# Substitutions in a nanobody against a protein adenylyltransferase

The target is a protein adenylyltransferase from Methanosarcinaceae.

Target sequence: MEGRHIIMHDMKVLIKQHRNEIRQMFKAEIIGIFGSYARGEQKADSDVDVLVNFDDGATLFDLVGLGDYLEEILGIPVDVVSMRALHPMMRDDVLRELVAL

Starting nanobody, numbered sequentially along the chain: QVQLQESGGGLVQAGGSLRLSCTTSGFTSSIDADSWFRQAPGEEREFVGAINVFRGSTYYADSVKGRFTISRDNAKNTFYLQMNSLKTEDTAVYYCAASTVLGVPGRYPESYEYWGQGTQVTVSS

Backbone model:
Amino acid sequence: MEGRHIIMHDMKVLIKQHRNEIRQMFKAEIIGIFGSYARGEQKADSDVDVLVNFDDGATLFDLVGLGDYLEEILGIPVDVVSMRALHPMMRDDVLRELVAL
Amino acid sequence: QVQLQESGGGLVQAGGSLRLSCTTSGFTSSIDADSWFRQAPGEEREFVGAINVFRGSTYYADSVKGRFTISRDNAKNTFYLQMNSLKTEDTAVYYCAASTVLGVPGRYPESYEYWGQGTQVTVSS
């Protein structure tokens, strides 16, 4: 329990405040948050699942950098998920629970 | 031709430790994510933990956080699950899974195209 105890509202505010930096630095648009945090089922050490749309020119370095950046600003573990990497069978489930930003 | 092979399972007393190995072969693309899942009799498959290879970040289910550690050895094409402070509820068949797709959601079985056969871990009191 060494991580910060952050709630959904705070995460939305922090991510929105950094939206332009995220776009410029990592060629990325944050679509929303899904998983346990979106369902309100998170535990103290849960990571947050963040759905991201990367621009065509984005590379592995943008994904890695964005993950590190989000962990820094949110203070909790972050799983960066690319929209293009979603398996079609799970896409509807992810989008249904998505908390849009 | 792609294969994942788990090893290192067995019987251990509660409080003990085991290290599972997942040896990978036949991959033509780099593995981006490796994960461990487990399944006890009569239960659904449960996420244990995952590693994102390029970020070096690891993620764990709450039930194992602080006790289990995932690592990798690139030279041996092997991923490890170090299990410490084992409990009887950790008894299950443990599966290794891998994906070569960048940015998959690591907690979901649907993200993984490649699966091992499983190795039994039994924790006695």

All structures and binding effects described here are computed predictions rather than measurements.

## Design 1: G106->I

If the binder is given G106->I, it is predicted to bind the target better. The starting sequence has no reliable placement on the target, whereas this variant docks with I106, in the CDR3 loop, against target D79. Isoleucine adds packing surface and restricts a backbone that glycine leaves flexible, and either effect could contribute. This design becomes the parent sequence, the one on which further substitutions are made and judged.

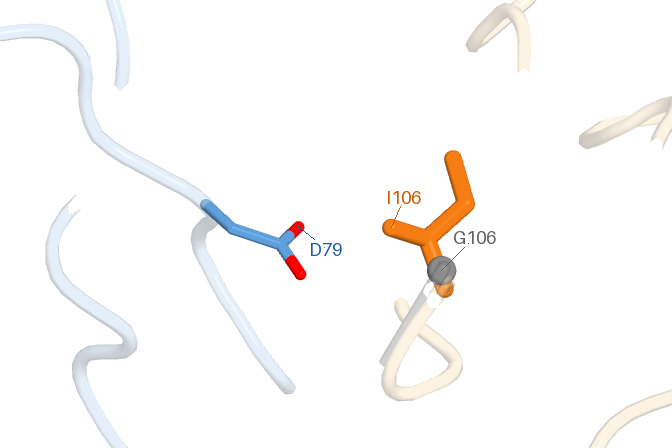
G106->I beside target D79, with the old residue in gray, the new one in orange and target residues in blue. Only one of the repeated predictions is pictured each time, with dashes for its possible hydrogen bonds; the discussion ignores those that don't recur across predictions.

## Design 2: V104->G

The modeled complex suggests that V104->G greatly loosens binding relative to the parent sequence. V104, in CDR3, only grazes target D79, V81 and A85, yet with glycine there the binder loses its well-defined position. Such light contacts hardly explain so large a loss, so added flexibility in the loop may be responsible. The parent sequence stands.

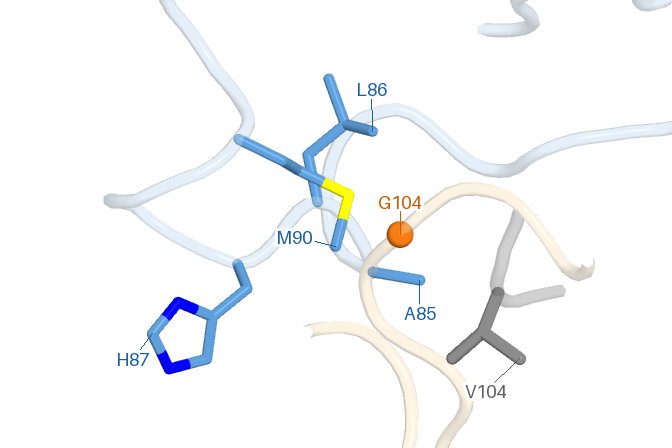
V104->G laid onto the parent's pose, with target A85, L86, H87 and M90.

## Design 3: G103->I

The prediction for G103->I is much weaker binding. In the parent, the backbone of this CDR3 glycine forms a hydrogen bond with the backbone of target S82, while the isoleucine variant yields no dependable complex. Such a bond requires the main chains to approach closely, and a bulky side chain branched at its beta carbon probably obstructs that approach. G103 is retained.

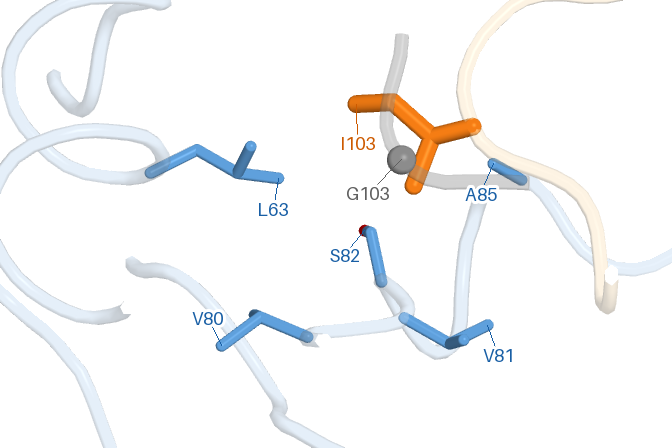
G103->I among target L63, V80, V81, S82 and A85.

## Design 4: V104->A

With V104->A, the binder is expected to hold the target more tightly. Alanine still brushes target D79 and A85 but no longer reaches V81, and binder E110 stops packing against target M90. These losses do not explain a gain. One possibility is that alanine removes valine's beta branch without introducing glycine's flexibility, letting CDR3 settle more comfortably. A104 joins I106 in the parent sequence.

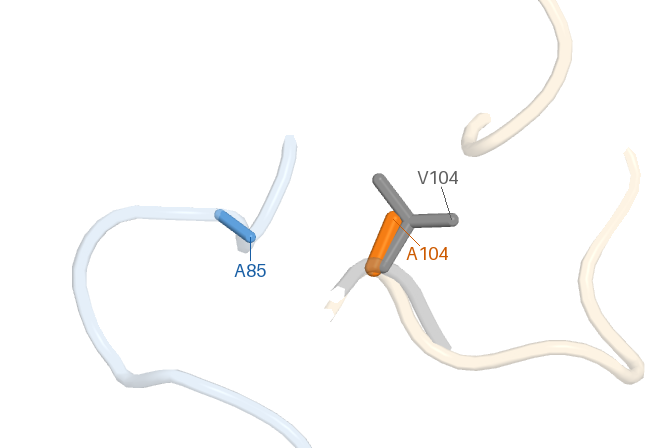
V104->A next to target A85.

## Design 5: I106->Y

Modeling suggests that I106->Y loosens binding. In the current parent, I106 both packs against target D79 and hydrogen-bonds to it through its backbone. Tyrosine keeps the packing but loses the bond. Elsewhere, binder L102 parts from target L63 and binder Y108 from target F34, although binder E110 regains target M90. The large ring appears to shift CDR3 as a whole, and the substitution is not kept.

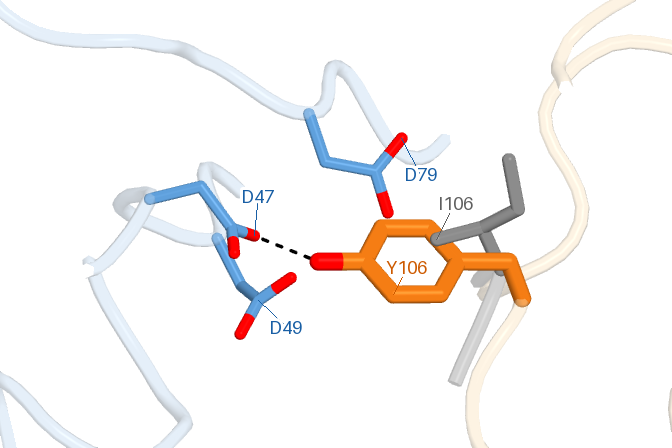
I106->Y with target D47, D49 and D79.

## Design 6: I106->F

For I106->F, the computed outcome is weaker binding than the parent's. Phenylalanine also rests against target D79 without the backbone hydrogen bond, and binder Y59 loses its packing on D79. Since both aromatic residues fall short, the difficulty probably lies in the shape of the ring rather than in tyrosine's hydroxyl. I106 stays.

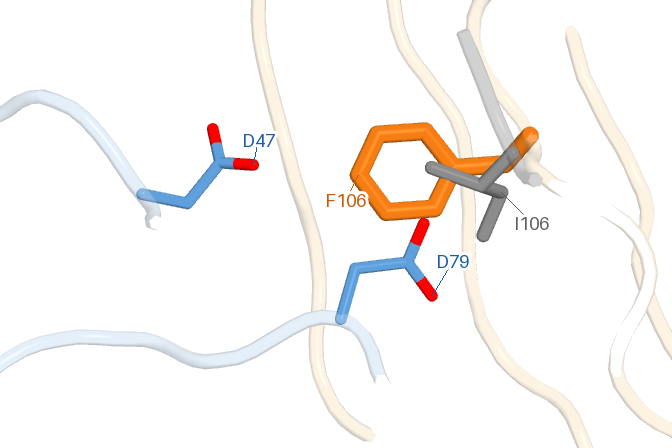
I106->F near target D47 and D79.

## Design 7: G103->A

Given G103->A, the binder is expected to bind about as well as before. Alanine preserves the main-chain hydrogen bond with target S82 and adds packing against L63, V81 and S82. There seems to be room for a methyl group here, though not for isoleucine, but the added contacts bring no clear benefit. The parent sequence keeps glycine.

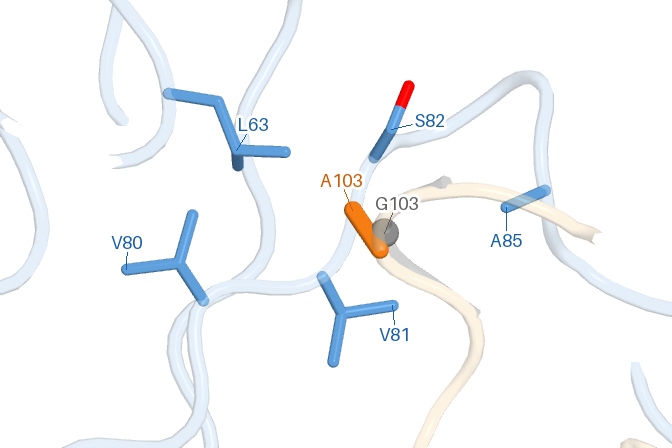
G103->A among target L63, V80, V81, S82 and A85.

## Design 8: P105->I

The model indicates that P105->I sharply weakens binding. P105, in CDR3, sits against a hydrophobic patch formed by target F34, V81, L86 and M90, and the variant cannot be placed with confidence. Isoleucine is also hydrophobic, so nonpolar character alone appears insufficient. Proline's ring probably supplies both a compact fit and a constrained backbone, and it is retained.

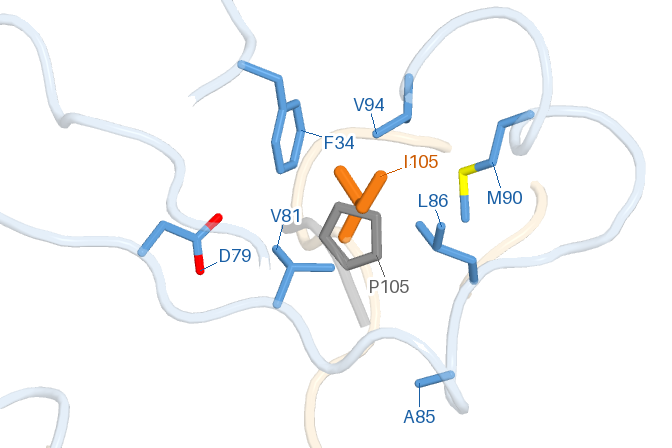
P105->I with surrounding target residues, including F34, V81, L86 and M90.

## Design 9: E110->S

E110->S is predicted to weaken binding to the target. Both glutamate and serine at this CDR3 position lie against target H87, but in the variant binder L102 loses contact with target L63. The local contacts do not explain the decline, though glutamate's length or charge may help position the loop. E110 remains in the parent sequence.

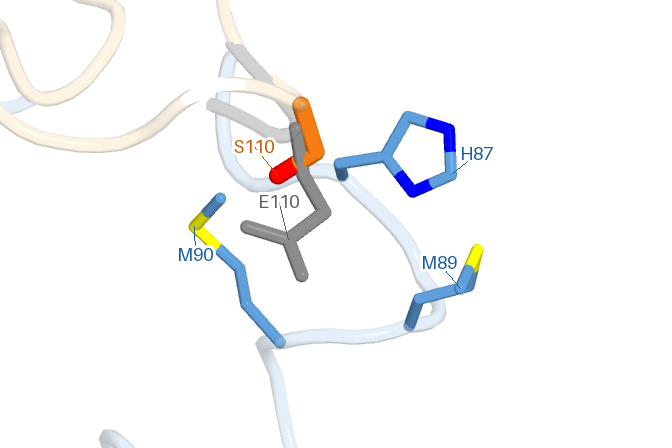
E110->S beside target H87, M89 and M90.

## Design 10: N52->R

If the binder receives N52->R, it is predicted to bind far better. N52, in CDR2, makes no persistent contact with the target, whereas the longer, positively charged arginine forms a salt bridge with target D79. Binder Y59 also gains a hydrogen bond to D79, while binder I106 gives up its packing and backbone bond there. Binder Y108 moves from target F34 to V94.

In effect, D79 changes partners from CDR3 to CDR2. Pairing its carboxylate with an opposite charge plausibly outweighs the contacts surrendered. R52 is carried forward with A104 and I106.

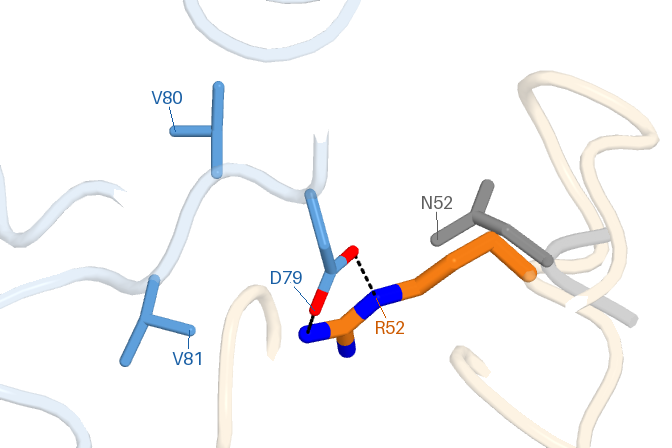
N52->R with target D79, V80 and V81.

## Design 11: A104->L

The modeled complex suggests that A104->L leaves binding essentially unchanged from the new parent. Leucine, like alanine, only skims target V81 and A85. Binder R52 gains a hydrogen bond to the backbone of target V80 and binder P105 gains packing on target A85, but binder L102 leaves target L60 and L63. These shifts may cancel. That leucine is tolerated fits the idea that branching near the backbone matters more here than size. A104 is kept.

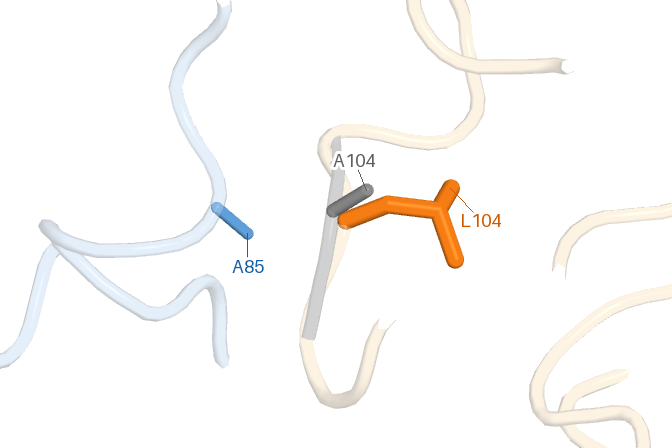
A104->L next to target A85.

## Design 12: E113->D

The prediction for E113->D is no appreciable change in binding. Neither residue at this CDR3 position makes a lasting contact with the target. Shortening a side chain away from the interface while preserving its charge would be expected to matter little. The parent sequence is unchanged.

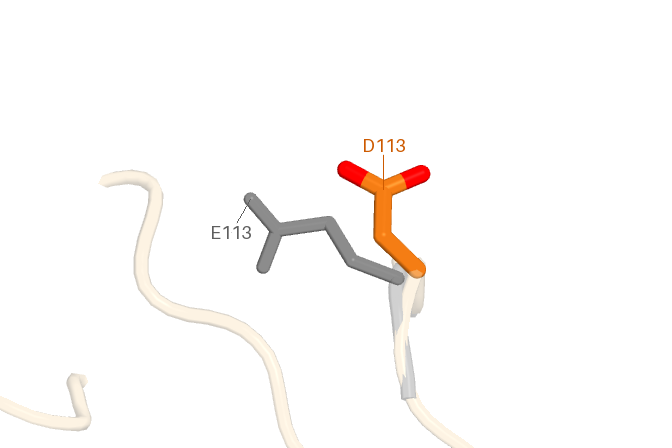
E113->D, with no target residue close enough to be drawn.

## Design 13: L102->I

With L102->I, the binder is expected to bind much as the parent does. L102, in CDR3, rests against L60 and L63 on a target helix, while isoleucine reaches only L60. A hydrophobic residue of the same size seems able to serve here even without the L63 contact. With no clear gain, leucine stays.

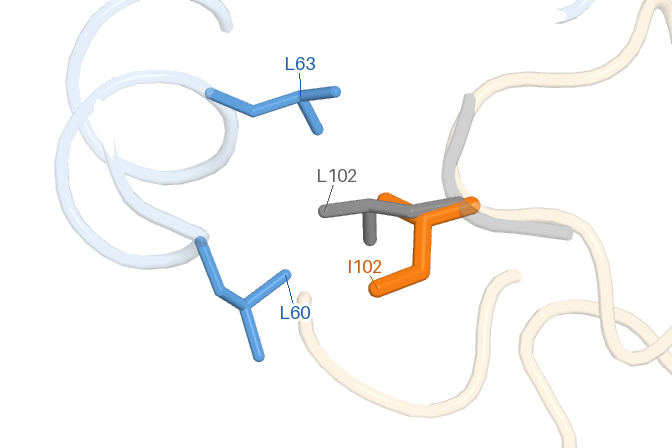
L102->I beside target L60 and L63.

## Design 14: L102->R

Modeling suggests that L102->R severely loosens binding. Leucine's packing against target L60 and L63 gives way to a complex with no trustworthy arrangement. Arginine would bring a strongly hydrated, charged group to a nonpolar surface, which probably explains the loss. At binder position 52, by contrast, the same side chain has an acidic partner. L102 is retained.

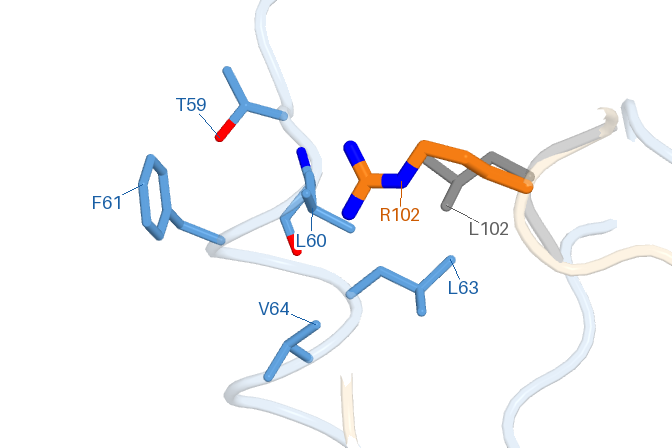
L102->R laid onto the parent's pose, with target T59, L60, F61, L63 and V64.

## Design 15: S111->I

S111->I is computed to make little difference to binding. Serine at this CDR3 position lightly touches target M90, and isoleucine packs more fully against it. A nonpolar side chain suits methionine, but a plausible new contact need not produce a net gain. The parent sequence keeps serine.

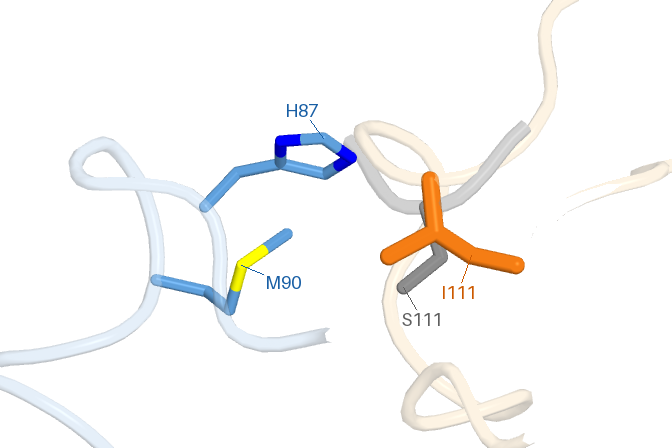
S111->I near target H87 and M90.

## Design 16: G103->D

If the binder is given G103->D, it is predicted to bind worse. Aspartate maintains the backbone hydrogen bond with target S82 and presses against L63, V80, V81 and S82. Binder R52 gains a bond to the backbone of target V80, while binder L102 loses target L60. Placing a carboxylate in this tight, largely nonpolar space probably costs more than the new contacts return. Glycine stays.

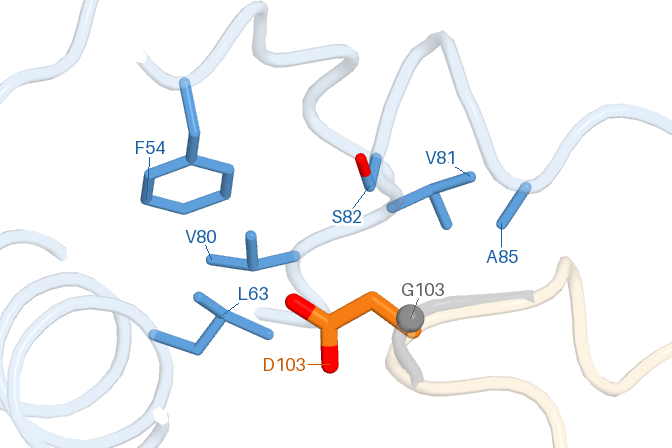
G103->D among the target's F54, L63, V80, V81, S82 and A85.

## Design 17: Y108->F

The modeled complex suggests that Y108->F has little effect on binding. Both rings at this CDR3 position lie against target M90 and V94. The hydroxyl therefore appears dispensable, as is reasonable for a contact with nonpolar side chains. Y108 remains in the parent sequence.

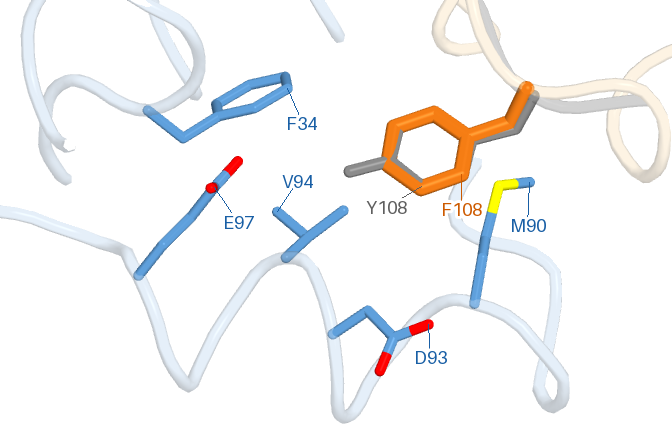
Y108->F with target F34, M90, D93, V94 and E97.

## Design 18: L102->F

For L102->F, predicted binding is about level with the parent's. Phenylalanine keeps the contact with target L60 and drops the one with L63, just as isoleucine does. Taken with the arginine variant, this suggests that the position needs hydrophobic character but accepts several shapes. Leucine is kept.

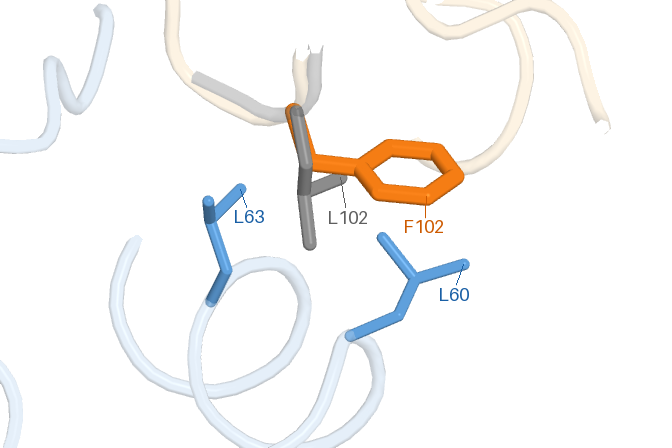
L102->F beside target L60 and L63.

## Design 19: R52->K

Given R52->K, the binder is predicted to bind less well. Lysine keeps the positive charge in CDR2 but only grazes target D79, and the salt bridge disappears. Binder Y59 loses its hydrogen bond to D79, while binder I106 recovers its packing and backbone bond there. Charge alone seems insufficient, and arginine's longer reach and flat guanidinium group probably suit the carboxylate better. R52 is retained.

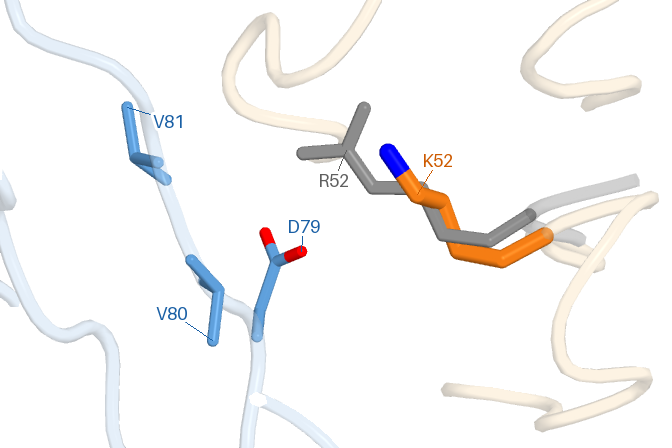
R52->K with target D79, V80 and V81.

## The final sequence: N52->R + V104->A + G106->I

Design 10 is the best of the series and is predicted to bind far better than the starting nanobody, with a confidently modeled interface.

Final sequence: QVQLQESGGGLVQAGGSLRLSCTTSGFTSSIDADSWFRQAPGEEREFVGAIRVFRGSTYYADSVKGRFTISRDNAKNTFYLQMNSLKTEDTAVYYCAASTVLGAPIRYPESYEYWGQGTQVTVSS

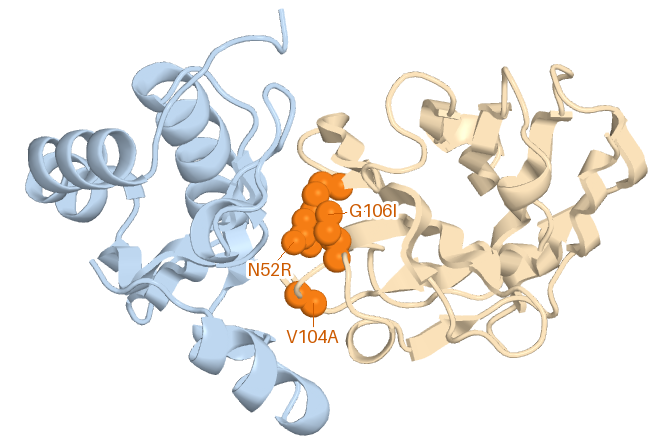
The whole final complex, with the target in pale blue, the binder in pale orange and the side chains that differ from the start as orange spheres.

## What this target wants from a binder

The predictions favor arginine at binder position 52, paired with D79 on a target strand and supported by a hydrogen bond from binder Y59 to the same residue. Neither asparagine nor lysine matches it. Other basic residues also meet acidic partners: binder R55 pairs with target D68 and E71, framework K65 with target D45, and binder R107 with target D47. Those positions are not varied, so their importance is inferred from the modeled structure alone.

On the target's nonpolar surfaces, the predictions favor nonpolar partners. Binder position 102 accepts leucine, isoleucine or phenylalanine against target L60, which binder F54 also contacts. Proline is strongly preferred to isoleucine at 105, against target V81, L86 and M90, and either tyrosine or phenylalanine serves at 108, against target M90 and V94.

The shape of CDR3 appears to matter as well. The predictions favor glycine or alanine at 103, where the backbone bonds to target S82, alanine or leucine at 104, isoleucine at 106, and glutamate over serine at 110. They argue against arginine at 102, a bulky or acidic residue at 103, glycine at 104 or 106, and an aromatic ring at 106.